Q: The target is bacterial fluorescence recovery protein: MQHSTWTEAEKKIARRVFNAALQRELVQVMAEFKRRAAGASDPDDMWSVQEYLAETRRQIDTKYDFRYSQLLIVFGRLLRENSIEEGDLSGLSDEKLRYVRSVASL

The starting binder is a nanobody, numbered sequentially along its chain: EVQLVESGGGLVQPGGSLTLSCAASGFTSSFSVDAWYRQAPGKKRELVAAIGFLGTTKYMDSVKGRFTISRDNAKNSVYLQMNSLRAEDTAVYYCARRDPEDDYKLSWGQGTLVTVSS

Modelled complex:
């Protein structure tokens, strides 16, 4: 359930996987920023890059919700997006893994 | 143990400015979502401003353009800059931080009174 008890071992796994996924996503945003900046040829391109960064920051602030009641939903989205693999979550209970898979199939 | 301590409240004239500060301690999470709420006598506590862990800000409509929320992670502090203050901004202002152990649980400060009066 969304309010499943998390053991300390599970919390460590969750924090590690969450942080790693977030850092990988930020690396991709940096790469896309550099690509857009390198392709900028007129002043309006600067404002388009600013808009891209602002919207991307908003989306990441919303997607990466570090509350234990929300983490299975977050991981399910990340699994669906191929941002993590199920093996990354090894050590979570079978109940939690089933929930993550069900969210990923949506 | 977790603590949030507000400061900077006081009496100010309409049109004036005030900076509220919130010092946070005892938190272990690096994914801080912080907010300022206010409560006038006899009214429900209402969200004034919030700041996400990457710095995305949100404001209630009546304070947009007048109030600015900011955070200094090095000082573990959150600020609310209040400009162009009005009588209706009079309230006790509370700092709040999201608790990862509960979907809707917020850690609260003690509150600091802001009075806007001639």
């Amino acid at each position: 359930m969304q309010h499943s008890t998390w053991t300390e071992a599970e919390k460590k796994i969750a924090r590690r996987v969450f942080n790693a996924a977030l850092q990988r996503e930020l690396v991709q945003v940096m790469a896309e920023f550099k690509r857009r900046a390198a392709g900028a040829s007129d002043p309006d391109d600067m404002w388009s890059v600013q808009e891209y960064l602002a919207e991307t920051r908003r989306q990441i602030d919303t997607k990466y919700d570090f509350r234990y009641s929300q983490l299975l939903i977050v991981f399910g989205r990340l699994l669906r997006e191929n941002s993590i693999e199920e093996g990354d979550l090894s050590g979570l209970s079978d109940e939690k893994l089933r929930y993550v898979r069900s969210v990923a199939s949506l | 143990e977790v603590q949030l301590v507000e400061s900077g409240g006081g009496l100010v004239q309409p049109g004036g400015s005030l900076t509220l500060s919130c010092a946070a301690s005892g938190f272990t999470s690096s994914f801080s979502v912080d907010a300022w709420y206010r409560q006038a006598p006899g009214k429900k506590r209402e969200l004034v401003a919030a700041i996400g862990f990457l710095g995305t800000t949100k404001y209630m409509d009546s304070v947009k353009g007048r109030f600015t929320i900011s955070r200094d992670n090095a000082k573990n502090s959150v600020y609310l800059q209040m400009n162009s203050l009005r009588a209706e901004d009079t309230a006790v202002y509370y700092c709040a931080r999201r608790d990862p152990e509960d979907d809707y649980k917020l850690s609260w400060g003690q509150g600091t009174l802001v009075t806007v009066s001639s």

A: Every structure and outcome here comes from computation, with nothing measured in an experiment.

Q: How does the binder fare with L54H, in CDR2?

A: It is predicted to be very harmful. L54 rests against the target's R57, I60 and D61, with a backbone hydrogen bond to D61. Histidine leaves the binder without a reliable placement, perhaps because a polar ring suits that patch less well than a hydrophobic side chain. The starting design remains the reference, the best so far.

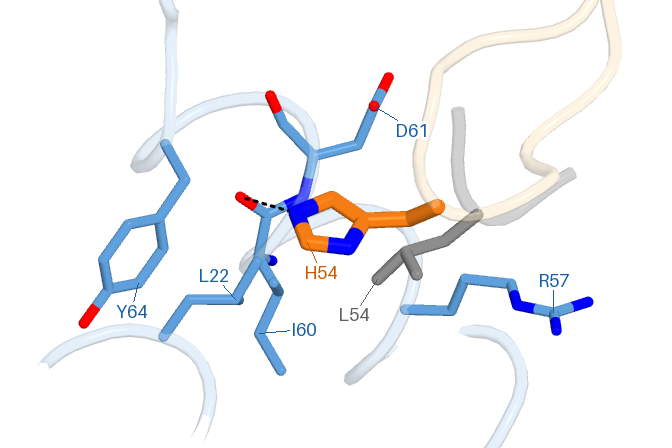
L54H is shown near target L22, R57, I60, D61 and Y64, with the old side chain gray, the new one orange and target residues blue. Dashes in these pictures mark polar contacts in a single prediction; some don't hold up in repeat predictions, and the text doesn't count them.

Q: What about G55D, next door?

A: This candidate underperforms in silico and is dropped. Glycine only grazes the target's R57 and D61, whereas aspartate forms a salt bridge to R57 and a backbone hydrogen bond to D61. Binder L54 also gains a backbone hydrogen bond to R57. These gains do not explain the result, though the loop may need glycine's backbone freedom.

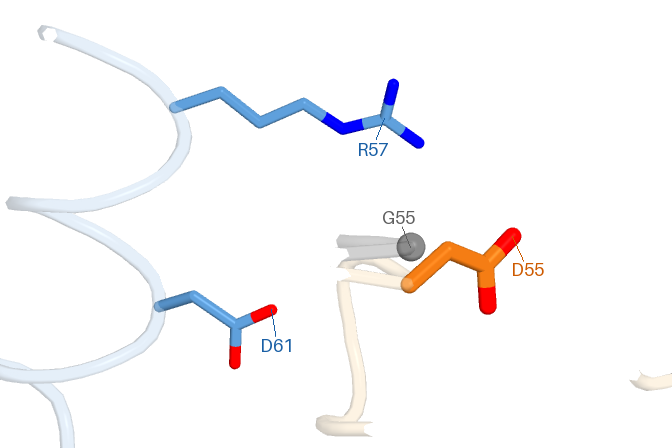
G55D is shown with target R57 and D61.

Q: What does F31M do in CDR1?

A: It is computed to be favorable and gives a new reference. Phenylalanine lies against the target's F18, N19 and F66, while methionine meets L22 in a shifted pose. Binder L54 now reaches target L26, binder Y104 meets target F18, and binder D103 trades a hydrogen bond to target S69 for a salt bridge to R15. Binder R98 escapes the like charge of target R67, but binder E101 loses its salt bridge to target K11. The benefit may come from this whole rearrangement.

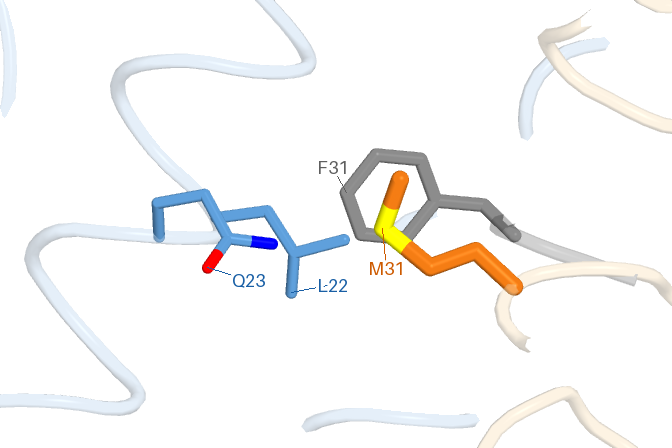
F31M is shown near target L22 and Q23, with the old binder laid onto the new pose.

Q: And G52M+L54Y+G55I+R98F?

A: The set is expected to reduce affinity sharply, so the reference stays. In the reference, G52, L54 and G55 in CDR2 gather around target D61, and R98 in CDR3 leans on target R67. The candidate has no dependable bound arrangement. Three larger side chains could crowd CDR2, but no single change can be blamed.

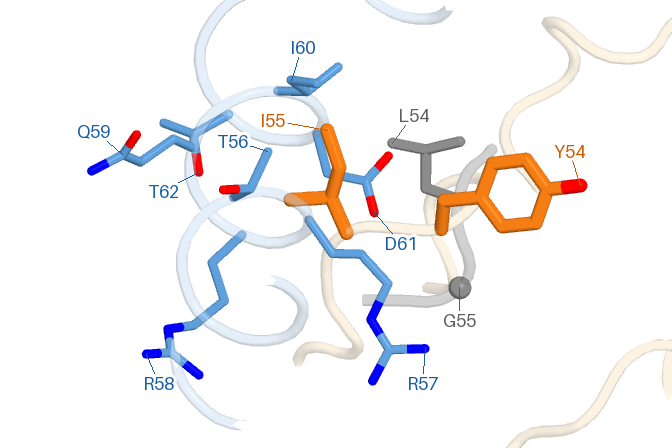
L54Y+G55I is shown beside target residues T56 through T62, with the candidate laid onto the earlier pose.

Q: How does R98K do alone?

A: It is predicted to be harmless, with no clear gain, and is not kept. Arginine lies against target R67, while lysine hydrogen bonds to the backbone of target F66 and sits near R67's positive charge. The new bond and the repulsion may roughly cancel.

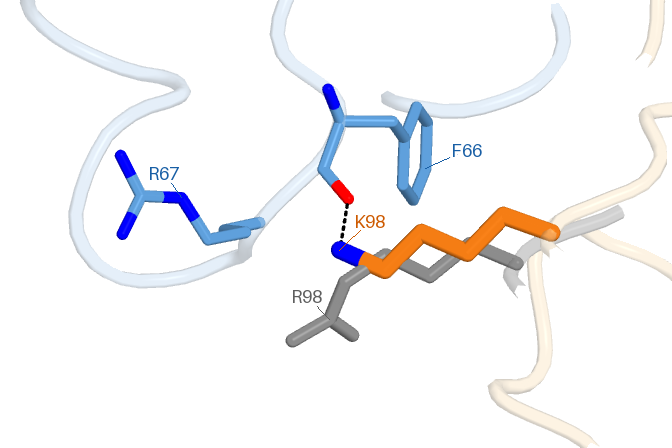
R98K is shown with target F66 and R67.

Q: What happens with D34M, in CDR1?

A: The candidate is predicted to bind more tightly and becomes the reference. Neither residue makes a lasting target contact, so the effect is probably indirect, perhaps through loop shape. The pose shifts: binder M31 meets target F18, and binder P100 forms a backbone-to-backbone hydrogen bond with target Y68. Meanwhile, binder R98 again nears the charge of target R67, binder D103 loses its bridge to target R15, and binder Y104 leaves target F18 and N19.

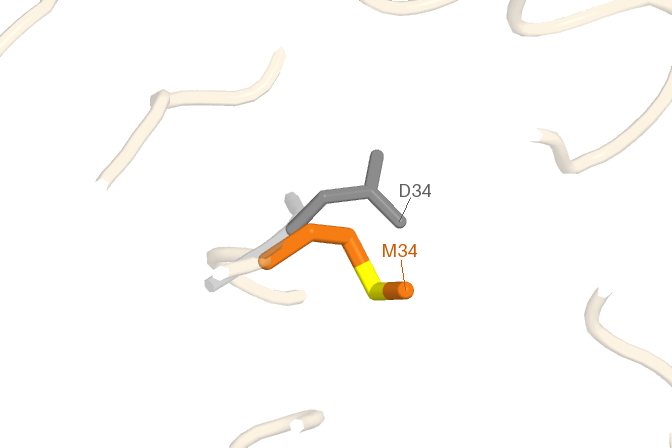
D34M is shown with no target residue close enough to draw.

Q: What does L54H do on this background?

A: Again it is computed to be strongly unfavorable, and it is discarded. Leucine here touches the target's L26 as well as R57, I60 and D61, and histidine yields no trustworthy pose. The same result on two backgrounds suggests a local preference for leucine.

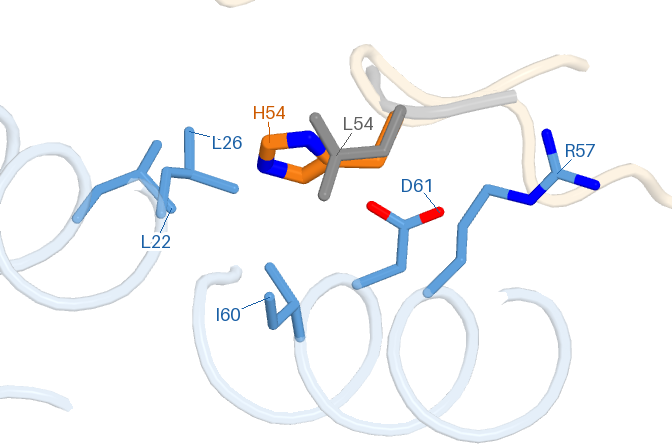
L54H is shown among target L22, L26, R57, I60 and D61.

Q: How about F53Y+G55F+E101D+D103E, across CDR2 and CDR3?

A: This combination underperforms badly in silico and is set aside. In the reference, F53 touches target L22, and both F53 and G55 make backbone hydrogen bonds to target D61. Binder E101 pairs with target K11, while binder D103 bonds to target R67 and S69. The candidate cannot be placed with confidence. Added bulk at position 55 is one suspect, but the changes are not separated.

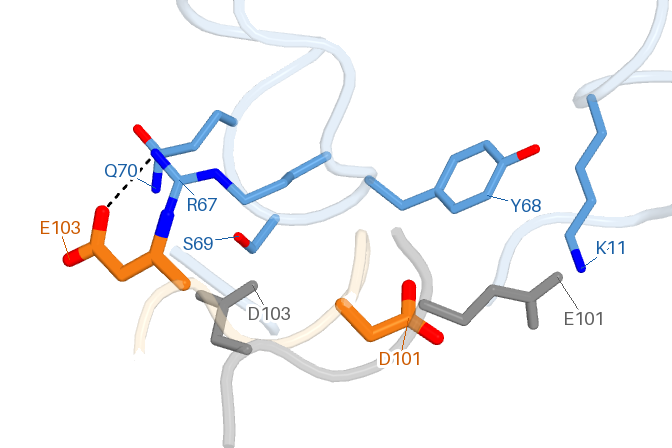
D103E+E101D is shown with target K11, R67, Y68, S69 and Q70.

Q: What about L54D?

A: A large loss of affinity is expected, so leucine stays. Its contacts with target L26, R57, I60 and D61 give way to an uncertain pose. Although aspartate could in principle pair with R57, both polar replacements point to a need for hydrophobic contact here.

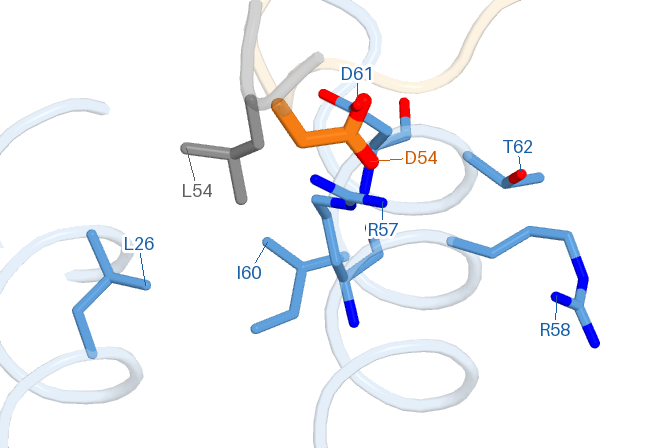
L54D is shown near target L26, R57, I60 and D61, with the candidate laid onto the earlier pose.

Q: And E101Y, in CDR3?

A: That change is predicted to be very harmful and is rejected. Glutamate forms a salt bridge with target K11 and rests against Y68, whereas tyrosine gives no reliable complex. Lost charge, added bulk or both could be responsible.

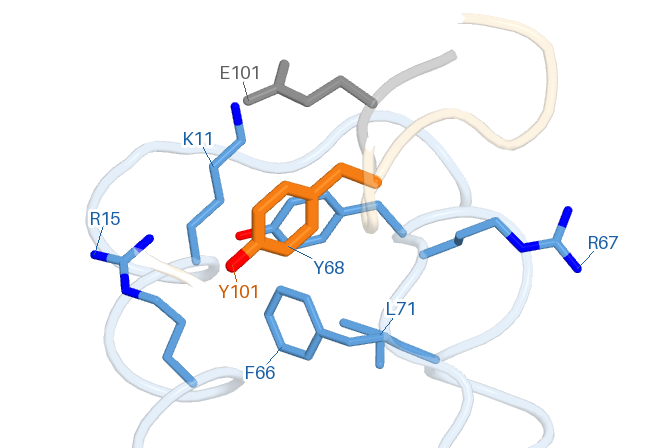
E101Y is shown near target K11, R15 and Y68, with the candidate laid onto the earlier pose.

Q: What comes of G52K, in CDR2?

A: It outperforms the reference in silico and is carried forward. Glycine scarcely reaches target D61, while lysine lies against it, and binder T28 gains contact with target R15. A positive charge may suit the acidic neighbor, but no salt bridge appears, so filling space may be what matters.

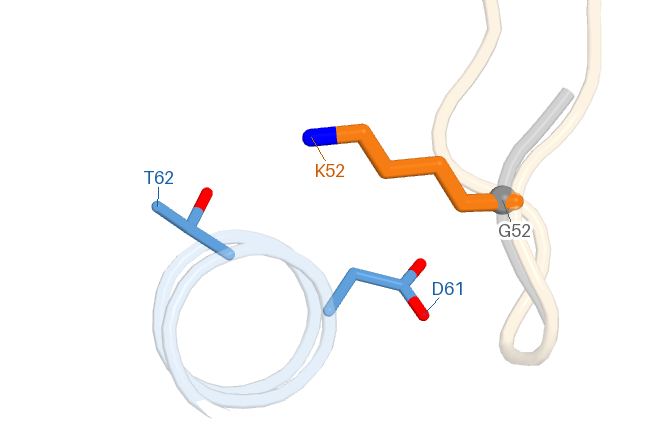
G52K is shown with target D61 and T62.

Q: How does S30G+K52L+R98E+K105S compare?

A: It is predicted to bind far more weakly, leaving the reference in place. R98 has a salt bridge to target D65 and touches R67, while E98 holds no stable contact. L52 still meets target D61, and positions 30 in CDR1 and 105 in CDR3 have no lasting contact before or after. Binder E101 gains target R15, but binder T28, M31 and P100 lose their respective contact with target R15, contact with F18 and hydrogen bond to Y68. Charge reversal near D65 is a plausible cause, though it is not isolated.

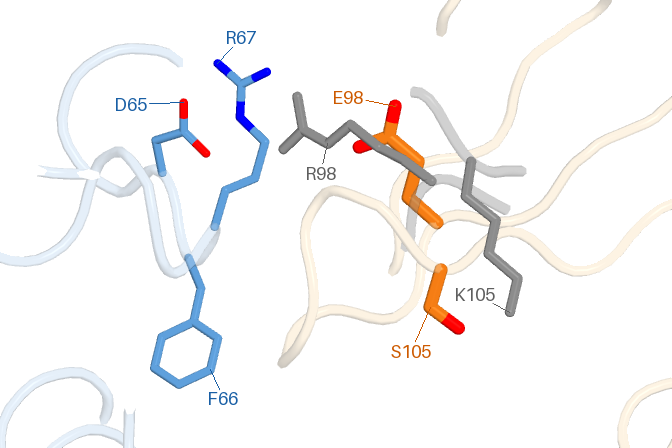
R98E+K105S is shown with target D65, F66 and R67.

Q: And T28S+M31F+K52M+E101D?

A: Together these are expected to enhance affinity, and the candidate becomes the reference. M31 touches target F18 and F66, while F31 covers those plus N19 and L22. S28 in CDR1 keeps the contact with target R15, M52 keeps target D61, and D101 keeps target K11 and Y68. Binder D103 also settles against target R67. The ring's wider coverage may help, but methionine is favored on the starting background, and no one change can take the credit.

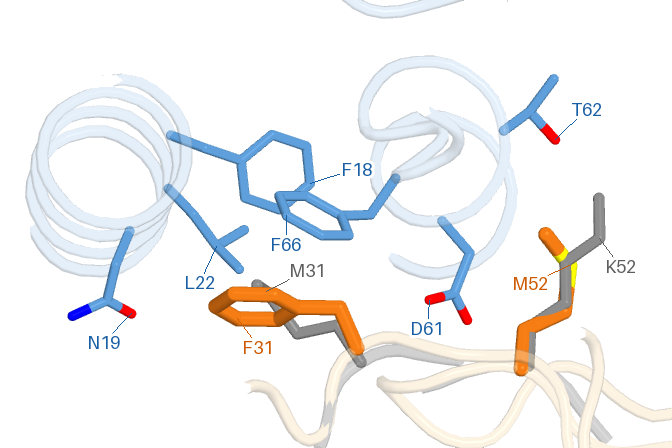
M31F+K52M is shown with target F18, N19, L22, D61, T62 and F66.

Q: What does F31E do?

A: It is computed to be highly unfavorable, so phenylalanine stays. Glutamate keeps none of the ring's contacts with target F18, N19, L22 and F66. Binder S28 also loses target R15, and binder S29 loses target F66. This largely hydrophobic patch appears to accept phenylalanine or methionine, while burying a negative charge there is probably costly.

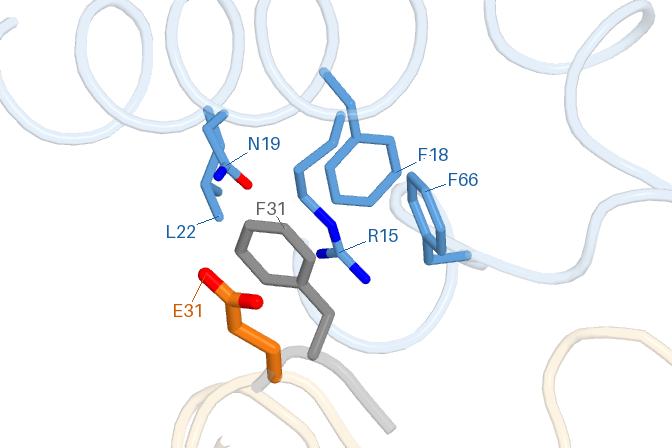
F31E is shown with target R15, F18, N19, L22 and F66.

Q: What about S29R+F53D+R98K+D101G, spanning all three loops?

A: The candidate underperforms by a wide margin in silico and is not kept. In the reference, S29 touches target R15 and F66, F53 touches target L22, and R98 and D101 form salt bridges with target D65 and K11. No credible pose remains. R98K alone is neutral on an earlier background, which casts suspicion on the other changes without singling one out.

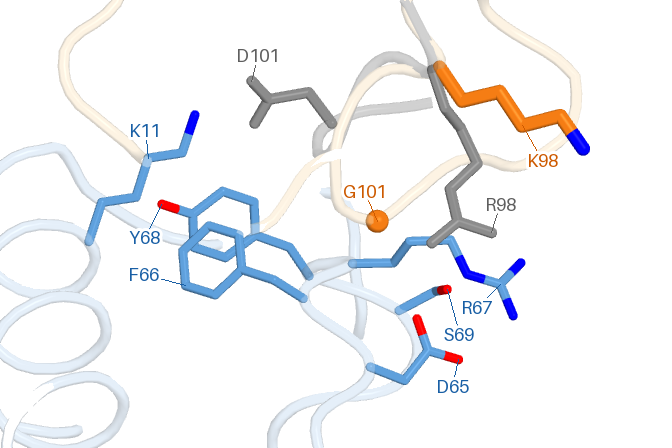
D101G+R98K is shown near target K11, D65, R67 and Y68, with the candidate laid onto the earlier pose.

Q: How does P100E fare in CDR3?

A: It is predicted to be harmful, and proline is retained. P100 nestles against target F66 and Y68 and hydrogen bonds to the Y68 backbone, while glutamate only brushes Y68. Binder D101 loses Y68 and nears the like charge of target E8, and binder S29 loses F66. Binder D103 swaps its salt bridge with target R67 for hydrogen bonds to the backbone of Y68 and S69. Proline's rigidity may hold this loop in register.

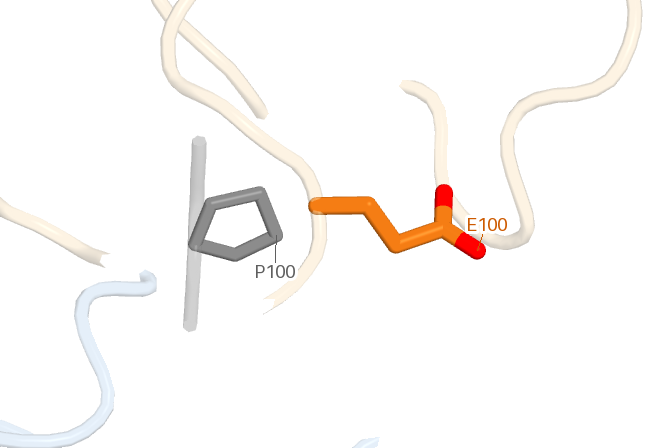
P100E is shown with the old binder laid onto the new pose and no target residue close enough to draw.

Q: Which design is best overall?

A: It carries T28S+D34M+G52M+E101D relative to the start, is predicted to bind much more tightly, and has a confidently modelled interface. Its sequence is: EVQLVESGGGLVQPGGSLTLSCAASGFSSSFSVMAWYRQAPGKKRELVAAIMFLGTTKYMDSVKGRFTISRDNAKNSVYLQMNSLRAEDTAVYYCARRDPDDDYKLSWGQGTLVTVSS

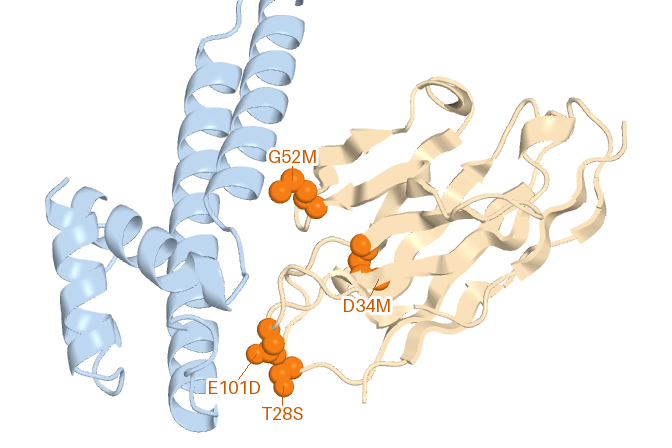
The whole final complex is shown with the target pale blue, the binder pale orange and side chains that differ from the start as orange spheres.

Q: What does this target want from a binder?

A: The predictions favor a CDR2 that surrounds target D61 with backbone hydrogen bonds from F53, L54, G55 and T56. Within it, they prefer leucine at 54 against target L26 and I60, glycine at 55, and a long side chain such as lysine or methionine at 52. In CDR1, they favor a hydrophobic residue at 31 for the patch around target F18, L22 and F66, and methionine over aspartate at 34.

In CDR3, the favored pattern is a positive residue at 98 near target D65, proline at 100 against target Y68, and acidic residues at 101 and 103 facing target K11 and R67, although 103 is never changed alone. The predictions argue against histidine or aspartate at binder position 54, negative charge at 31, 55 or 100, and tyrosine at 101. Evidence against a bulky 55 or an acidic 53 or 98 comes only from combined changes.